User: The target is a DUF309 domain-containing protein from Paracoccaceae, possibly just one domain of it.

Target sequence: MSPSPACWASYGEVLAREYSDTGYWRSHRLLTDAYCGQHSIGEDRRARQSLWIHMAALILHFEDGAGNETIVDFLRRAAKSRHGFDWLEMPEASLSVRLDEVHAAPDAAAHHAAVAQYARAVFDAWAVHHAAFRGLIEEVGA

Starting minibinder, 75 residues: MSRELFEKHADKFKEGFEKHGVPEDLTDLFFEQVEDPDFDLDKLPYWSEDIIILFDNQKDAKIFWDLIQEVEALD

Here is the predicted structure of the unmutated complex.
């Protein structure tokens, strides 16, 4: 199930901050990865691929401590892989995670803290599928 | 943006990518995705996984965002 229209509009405002202010940019990849855990729920290949590669990116970030360059390189290679990206039903816990605190952040420091909390919540909500996402990481090679 | 507006000004995106040195294979990936008639071009500036895959730095992503705004203003 896709986020509500209000959630989509809030995400766009957050992205505009990151694109317009160098101080906000540091969290851009993490924000994007987490948002896909709530947004990329369709059964078409594009949505399935987006979900898998971005959830795998959260594993690289939170479990492996991988840096941004490593994760972006992984995302590019995983997007071009022959992986099937089987459809996965979105956990109800992921549907309940809110972008509100990121959107409400009054400055860059608050933004980064809010993104970290948001991304951790989405990561935890997908725990049932972490082994599958780890399998993608091992297939592609981080 | 409408499909007609995108098609009319697609060269501006290609020129912008070339100006910023985006590798040809990433440019090809972008156009393969957006030229799908079922792709919702109104979500183009917010299609985050495509943007992050193509542009892993703020300066280049800002140029892409600015190109979208420029083309929208030509409608």
């Amino acid at each position: 199930m896709s986020p509500s229209p209000a959630c989509w509009a809030s995400y766009g405002e957050v992205l505009a901050r990151e694109y317009s202010d160098t101080g906000y940019w540091r969290s851009h990849r993490l924000l994007t990865d987490a948002y896909c855990g709530q947004h990329s729920i369709g059964e078409d290949r594009r949505a399935r691929q987006s979900l898998w590669i971005h959830m795998a990116a959260l594993i690289l970030h939170f479990e492996d401590g991988a840096g941004n360059e490593t994760i972006v390189d992984f995302l590019r290679r995983a997007a071009k892989s022959r992986h099937g990206f089987d459809w996965l039903e979105m956990p109800e816990a992921s549907l309940s995670v809110r972008l509100d605190e990121v959107h409400a952040a009054p400055d860059a420091a608050a933004h980064h803290a809010a993104v970290a909390q948001y991304a951790r919540a989405v990561f935890d909500a997908w725990a049932v599928h972490h082994a599958a996402f780890r399998g993608l990481i091992e297939e592609v090679g981080a | 943006m409408s499909r007609e507006l995108f098609e009319k000004h697609a060269d501006k995106f290609k020129e912008g990518f070339e100006k910023h040195g985006v590798p040809e294979d990433l440019t090809d990936l972008f156009f393969e995705q957006v030229e799908d008639p079922d792709f919702d071009l109104d979500k183009l500036p917010y299609w985050s996984e495509d943007i992050i895959i193509l542009f892993d730095n703020q300066k280049d992503a800002k140029i892409f965002w600015d190109l979208i705004q420029e083309v929208e203003a030509l409608d």

How does the binder sit?

Expert: It has no dependable placement on the target. All structures and binding effects here are computed, not measured.

User: Is the replacement E49K in the binder worth making?

Expert: Not for binding; no change is expected. The charge reverses in helix 3, but neither version settles on the target, so the start remains the running best.

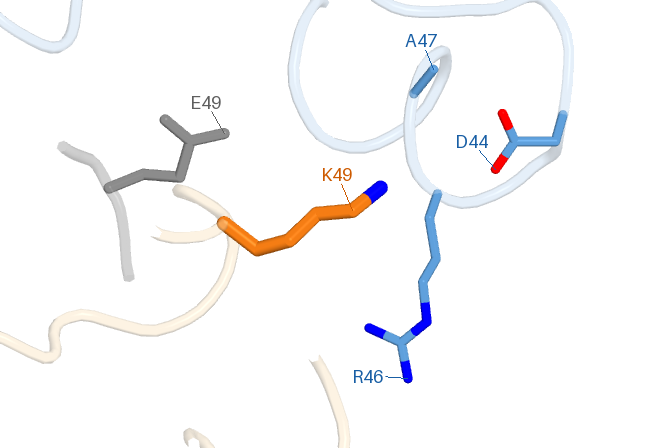
E49K near target D44, R46 and A47, with the old binder overlaid on the new pose, the old side chain gray, the new orange and target residues blue. Dashes in these pictures mark polar contacts in a single prediction; a bond that most other predictions lack is treated as absent in the text.

User: Does S48H/A61W retain, exceed or fall short of the running best's binding?

Expert: It is predicted to fall short. Small side chains in helices 3 and 4 become rings, with no reliable pose to explain the loss.

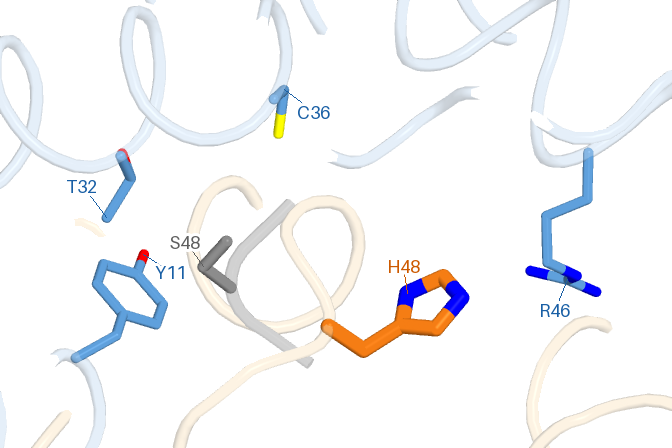
S48H with target Y11, T32, C36 and R46.

User: Will the target be bound less tightly after E49N/N57D/K62R?

Expert: No, about equally tightly, by prediction. These polar swaps leave the placement unresolved.

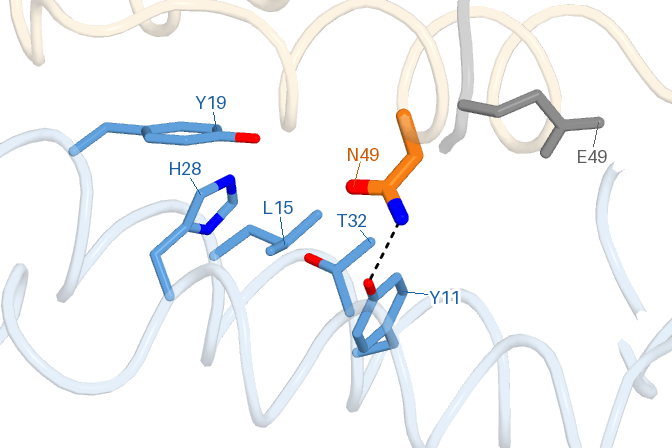
E49N, overlaid with the old binder, near target Y11, Y19 and H28.

User: Would K62Y lose grip on the target?

Expert: Yes, its modelled grip loosens. A ring replaces a positive charge in helix 4, but there are no trustworthy contacts to interpret.

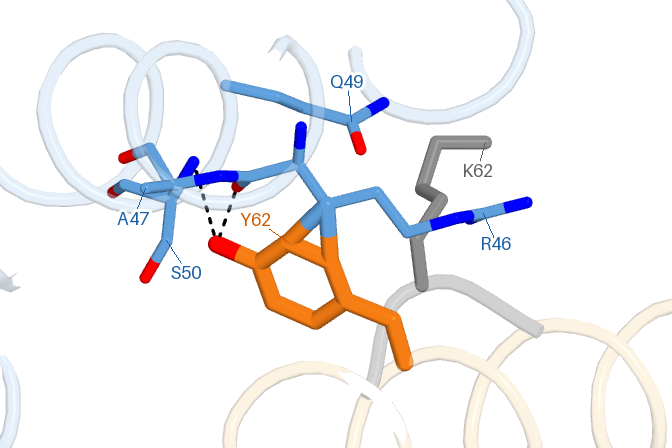
K62Y, overlaid with the old binder, near target R46, Q49 and S50.

User: Is Q33V/I53A worth trying?

Expert: Not for binding, which is expected to stay level. Side chains shrink in helices 2 and 3, and the pose is still uncertain.

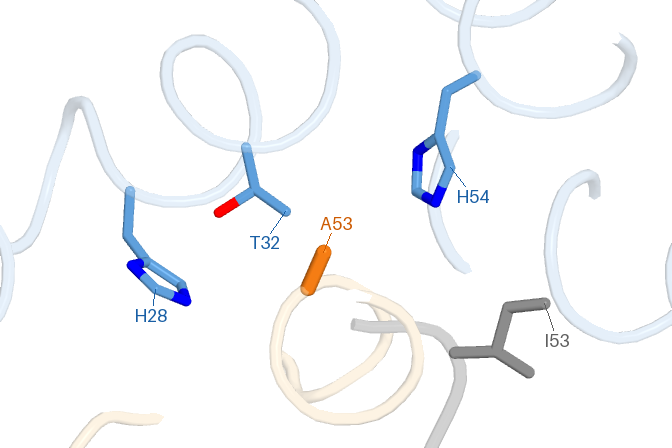
I53A, overlaid with the old binder, near target H28, T32 and H54.

User: How does D36A/D50L compare with the running best?

Expert: It far exceeds it in predicted binding and becomes the running best. The binder now takes a defined position, yet neither A36 in a loop nor L50 in helix 3 touches the target consistently. Shedding two negative charges may help it fold or dock, but this step cannot separate the replacements.

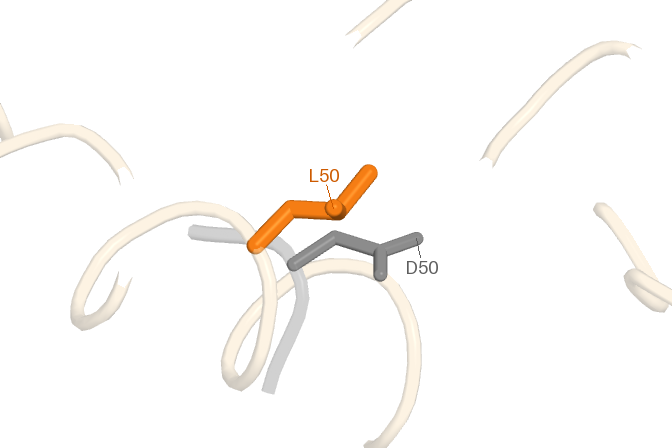
D50L, with no target residue close enough to draw.

User: Does L44F weaken binding?

Expert: Yes, the prediction is weaker. In helix 3, L44 rests against target Y11 and L15, while phenylalanine meets target W8 and Y11 and loses L15. The rigid ring probably fits this spot less well, so leucine stays.

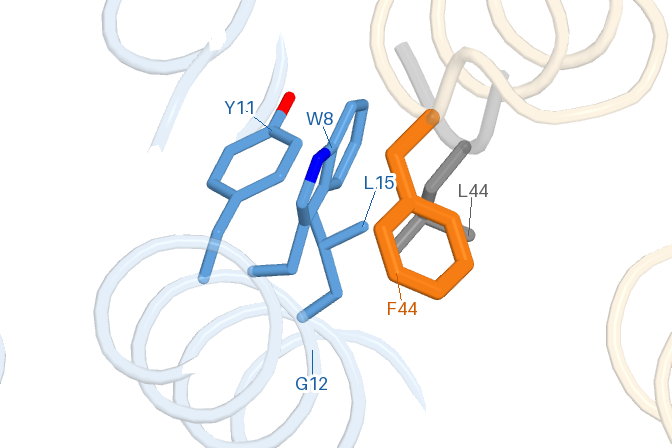
L44F with target W8, Y11, G12 and L15.

User: Would E49K/A61Y/K62F loosen the grip?

Expert: Yes, greatly in the model, and the defined pose disappears. Binder E49 forms a salt bridge with target R46 and hydrogen bonds with target S50 and H54, so lysine might be repelled by that arginine. Binder A61 lies against target Y19 and W25, and binder K62 against that same tyrosine, where new rings could crowd. Any of the three may contribute.

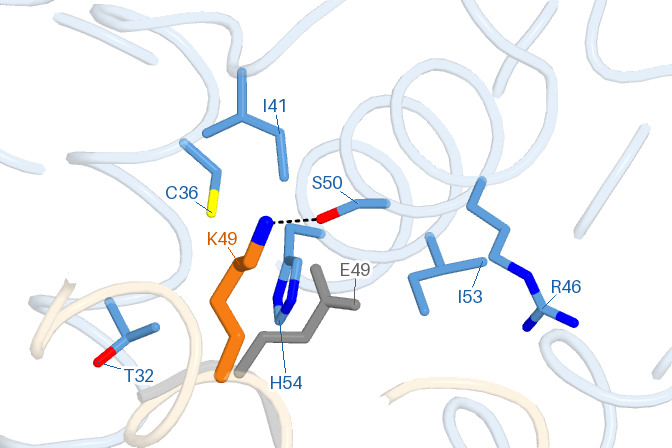
E49K with target R46, S50 and H54.

User: Is I51Y worthwhile?

Expert: Probably not; binding is predicted to fall. Both side chains touch target Y19 from helix 3, but other contacts shift: binder L26 leaves target R76, and binder Q33 loses its hydrogen bond to target Q49. The larger ring may nudge the binder out of place.

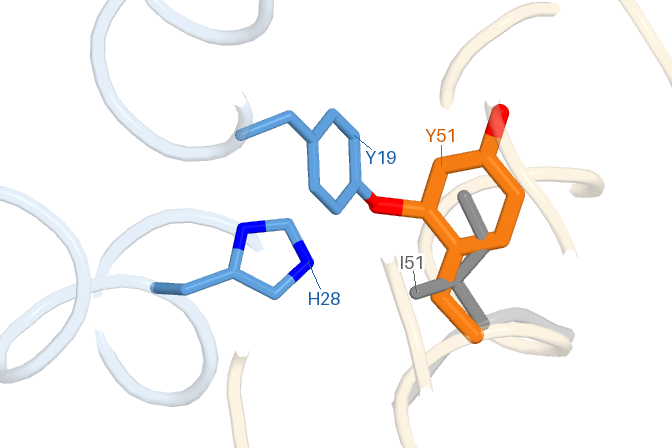
I51Y with target Y19 and H28.

User: Does Y46F/Q58F match, beat or trail the running best?

Expert: It matches it in the prediction and is not carried forward. Binder position 46 keeps touching target R46, trading a hydrogen bond to the target A47 backbone for contact with target S50. Binder F58 gives up glutamine's hydrogen bonds to target Y19 and T22, but covers target Y19, D21, T22 and W25. Added packing may offset the lost bonds.

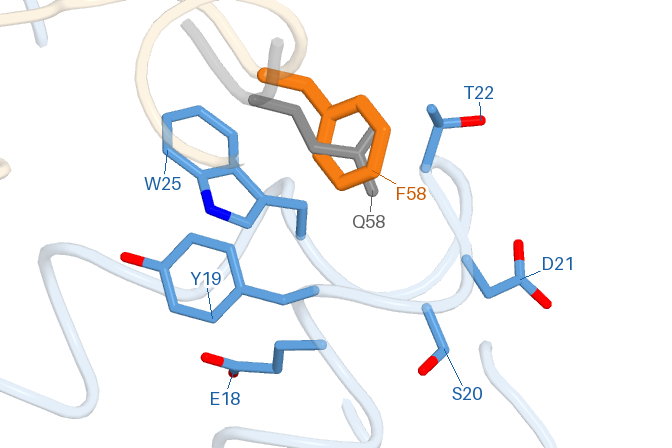
Q58F with target Y19, D21, T22 and W25.

User: Is the target held less tightly after K43L/I53E/I63E?

Expert: Yes, much less tightly by prediction, and no reliable pose survives. Binder K43 lies on target W8, binder I53 packs against target R76, and binder I63 has no lasting target contact. Charging the two isoleucine positions could spoil packing at the interface or within the binder, though neither is tested alone.

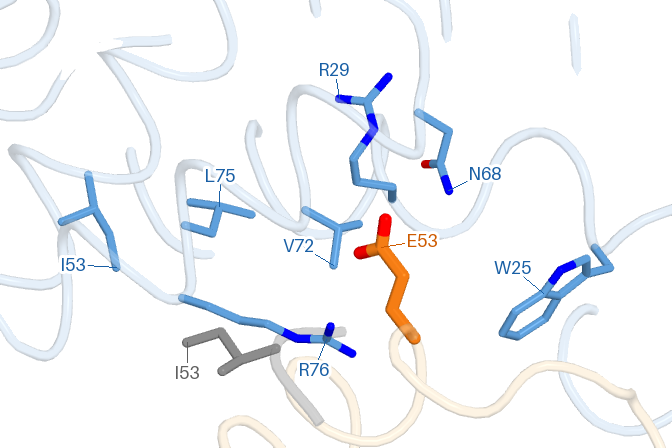
I53E, laid onto the earlier design's pose, near target V72, L75 and R76.

User: Would F55E/A61I lose grip?

Expert: Yes, the computed grip loosens sharply. Binder position 55, in a loop, only grazes the target either way, and I61 touches target Y19 and W25 as alanine does. Farther off, binder L26 and Q33 lose their contacts. F55 may support the fold, or isoleucine may be too bulky; the local contacts do not settle it.

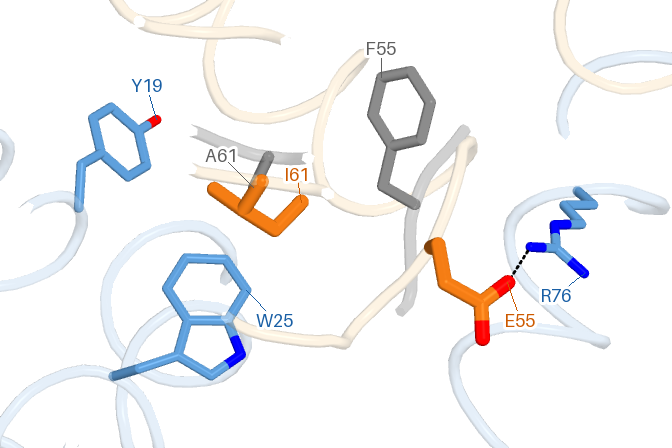
F55E/A61I with target Y19, W25 and R76.

User: What about L26F/Q33M/Q58F, is it worth it?

Expert: Probably not; a large fall in binding is predicted. Binder F26 still meets target R76, but M33 drops the hydrogen bond to target Q49 and only brushes target R46. Binder F58 makes the same contacts as in the neutral Y46F/Q58F step, which casts suspicion on the two helix 2 replacements without singling out either.

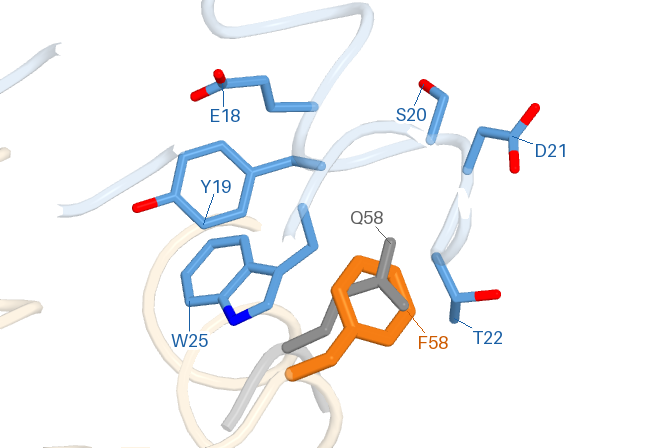
Q58F with target Y19, D21, T22 and W25.

User: Does K43Y/I53L retain, exceed or fall short of the running best?

Expert: It exceeds it in predicted binding and becomes the running best. Binder Y43 keeps the loop's contact with target W8 and adds target I41. Binder L53 keeps its packing and backbone hydrogen bond with target R76 and also reaches target L75. Both extend nonpolar contact, a plausible source of the joint gain.

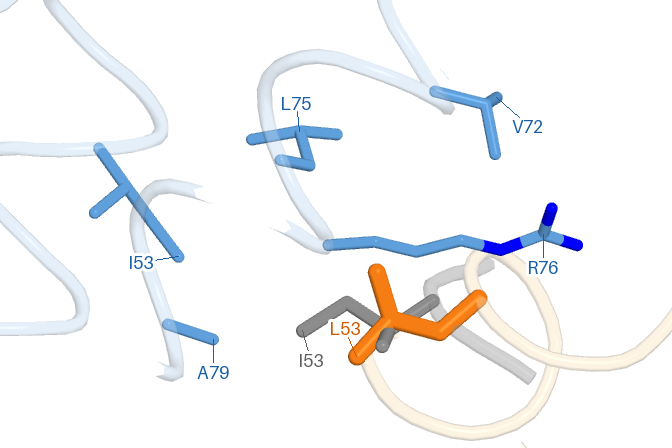
Binder I53L with target V72, L75, R76 and A79.

User: Will L26W/D38K/W65M make binding less tight?

Expert: Yes, far less tight in the model. Binder W26 moves from target R76 to target R46, Q49, I53 and A79, but there are losses elsewhere. Binder D38, despite lying near the like-charged target D44, hydrogen bonds to the target R46 backbone, whereas K38 holds nothing steadily. Binder M65 keeps target Y19 but loses target L15. Those losses may outweigh the new contacts.

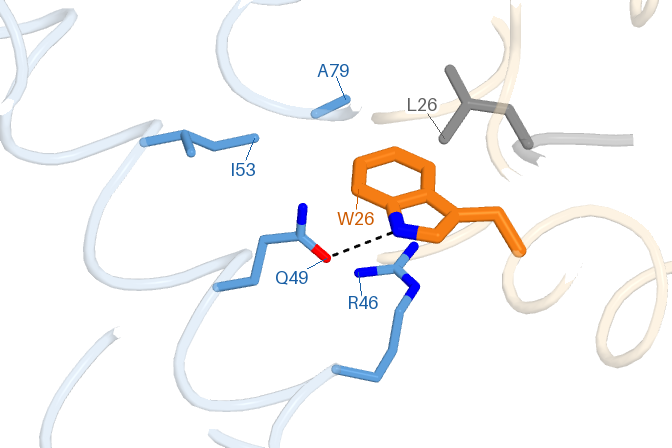
L26W, overlaid with the old binder, near target R46, Q49, I53 and A79.

User: Would F17L lose grip on the target?

Expert: No, its grip is predicted to tighten, making it the running best. Neither side chain at this helix 1 position steadily touches the target, so the contacts offer no explanation. Leucine may pack better inside the binder.

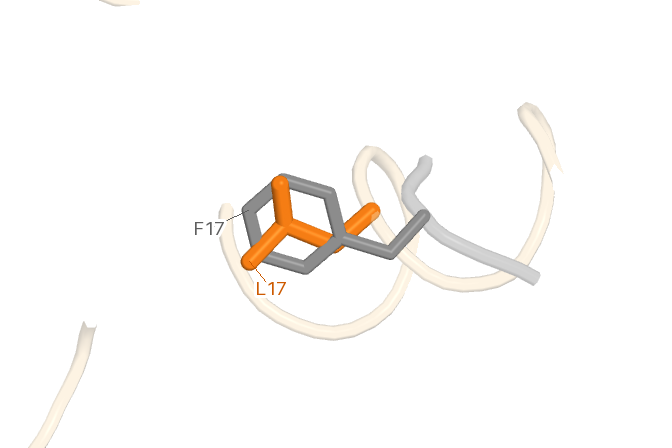
F17L, with no target residue close enough to draw.

User: Is Q33W/E49L/E72K worth making?

Expert: Probably, yes. A gain in binding is predicted, and all three are kept. Binder Q33, which by now hydrogen bonds to target R46, becomes a tryptophan spanning target R46, Q49 and A79 and bonding to the A79 backbone. Binder L49 gives up the salt bridge to target R46 and the bond to target S50, but packs against target I53 and H54, while binder E32 takes over pairing with that arginine. Binder K72 makes no steady contact. Broader packing with a relocated salt bridge could explain the gain.

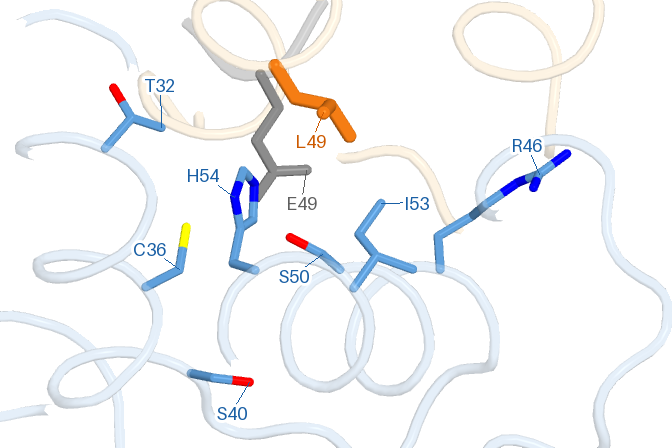
E49L with target R46, S50, I53 and H54.

User: Which design is best overall?

Expert: The one carrying F17L/Q33W/D36A/K43Y/E49L/D50L/I53L/E72K. It has a confidently modelled interface and is predicted to bind far better than the start.

Its sequence: MSRELFEKHADKFKEGLEKHGVPEDLTDLFFEWVEAPDFDLDYLPYWSLLIILLFDNQKDAKIFWDLIQEVKALD

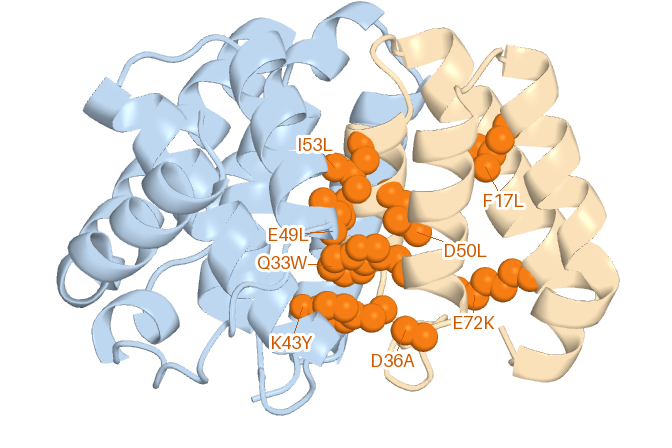
The final complex, with the target pale blue, the binder pale orange and side chains that differ from the start as orange spheres.

User: What does this target want from a binder?

Expert: The predictions favor a largely nonpolar helix 3. Binder L44 and P45 cover target Y11, L49 meets target I53 and H54, I51 meets target Y19, I52 meets target H28, R29 and T32, and L53 meets target L75 and R76. In helix 4, binder Q58, a small A61, K62 and a large W65 surround target Y19.

Around target R46, they favor packing from binder W33 and Y46, a salt bridge from binder E32 and backbone hydrogen bonds from binder D38. Binder D25 pairs with target K80, and binder Y43 now bonds to the target H39 backbone. Positions with little target contact can matter too, as binder L17 and the A36/L50 pair suggest.

The predictions argue against F44 and Y51 in the binder. More tentatively, since these only appear in combinations, they discourage bulk at binder 26 and 61, lysine at 38, methionine at 65, and acids in place of the hydrophobic side chains at 53, 55 and 63.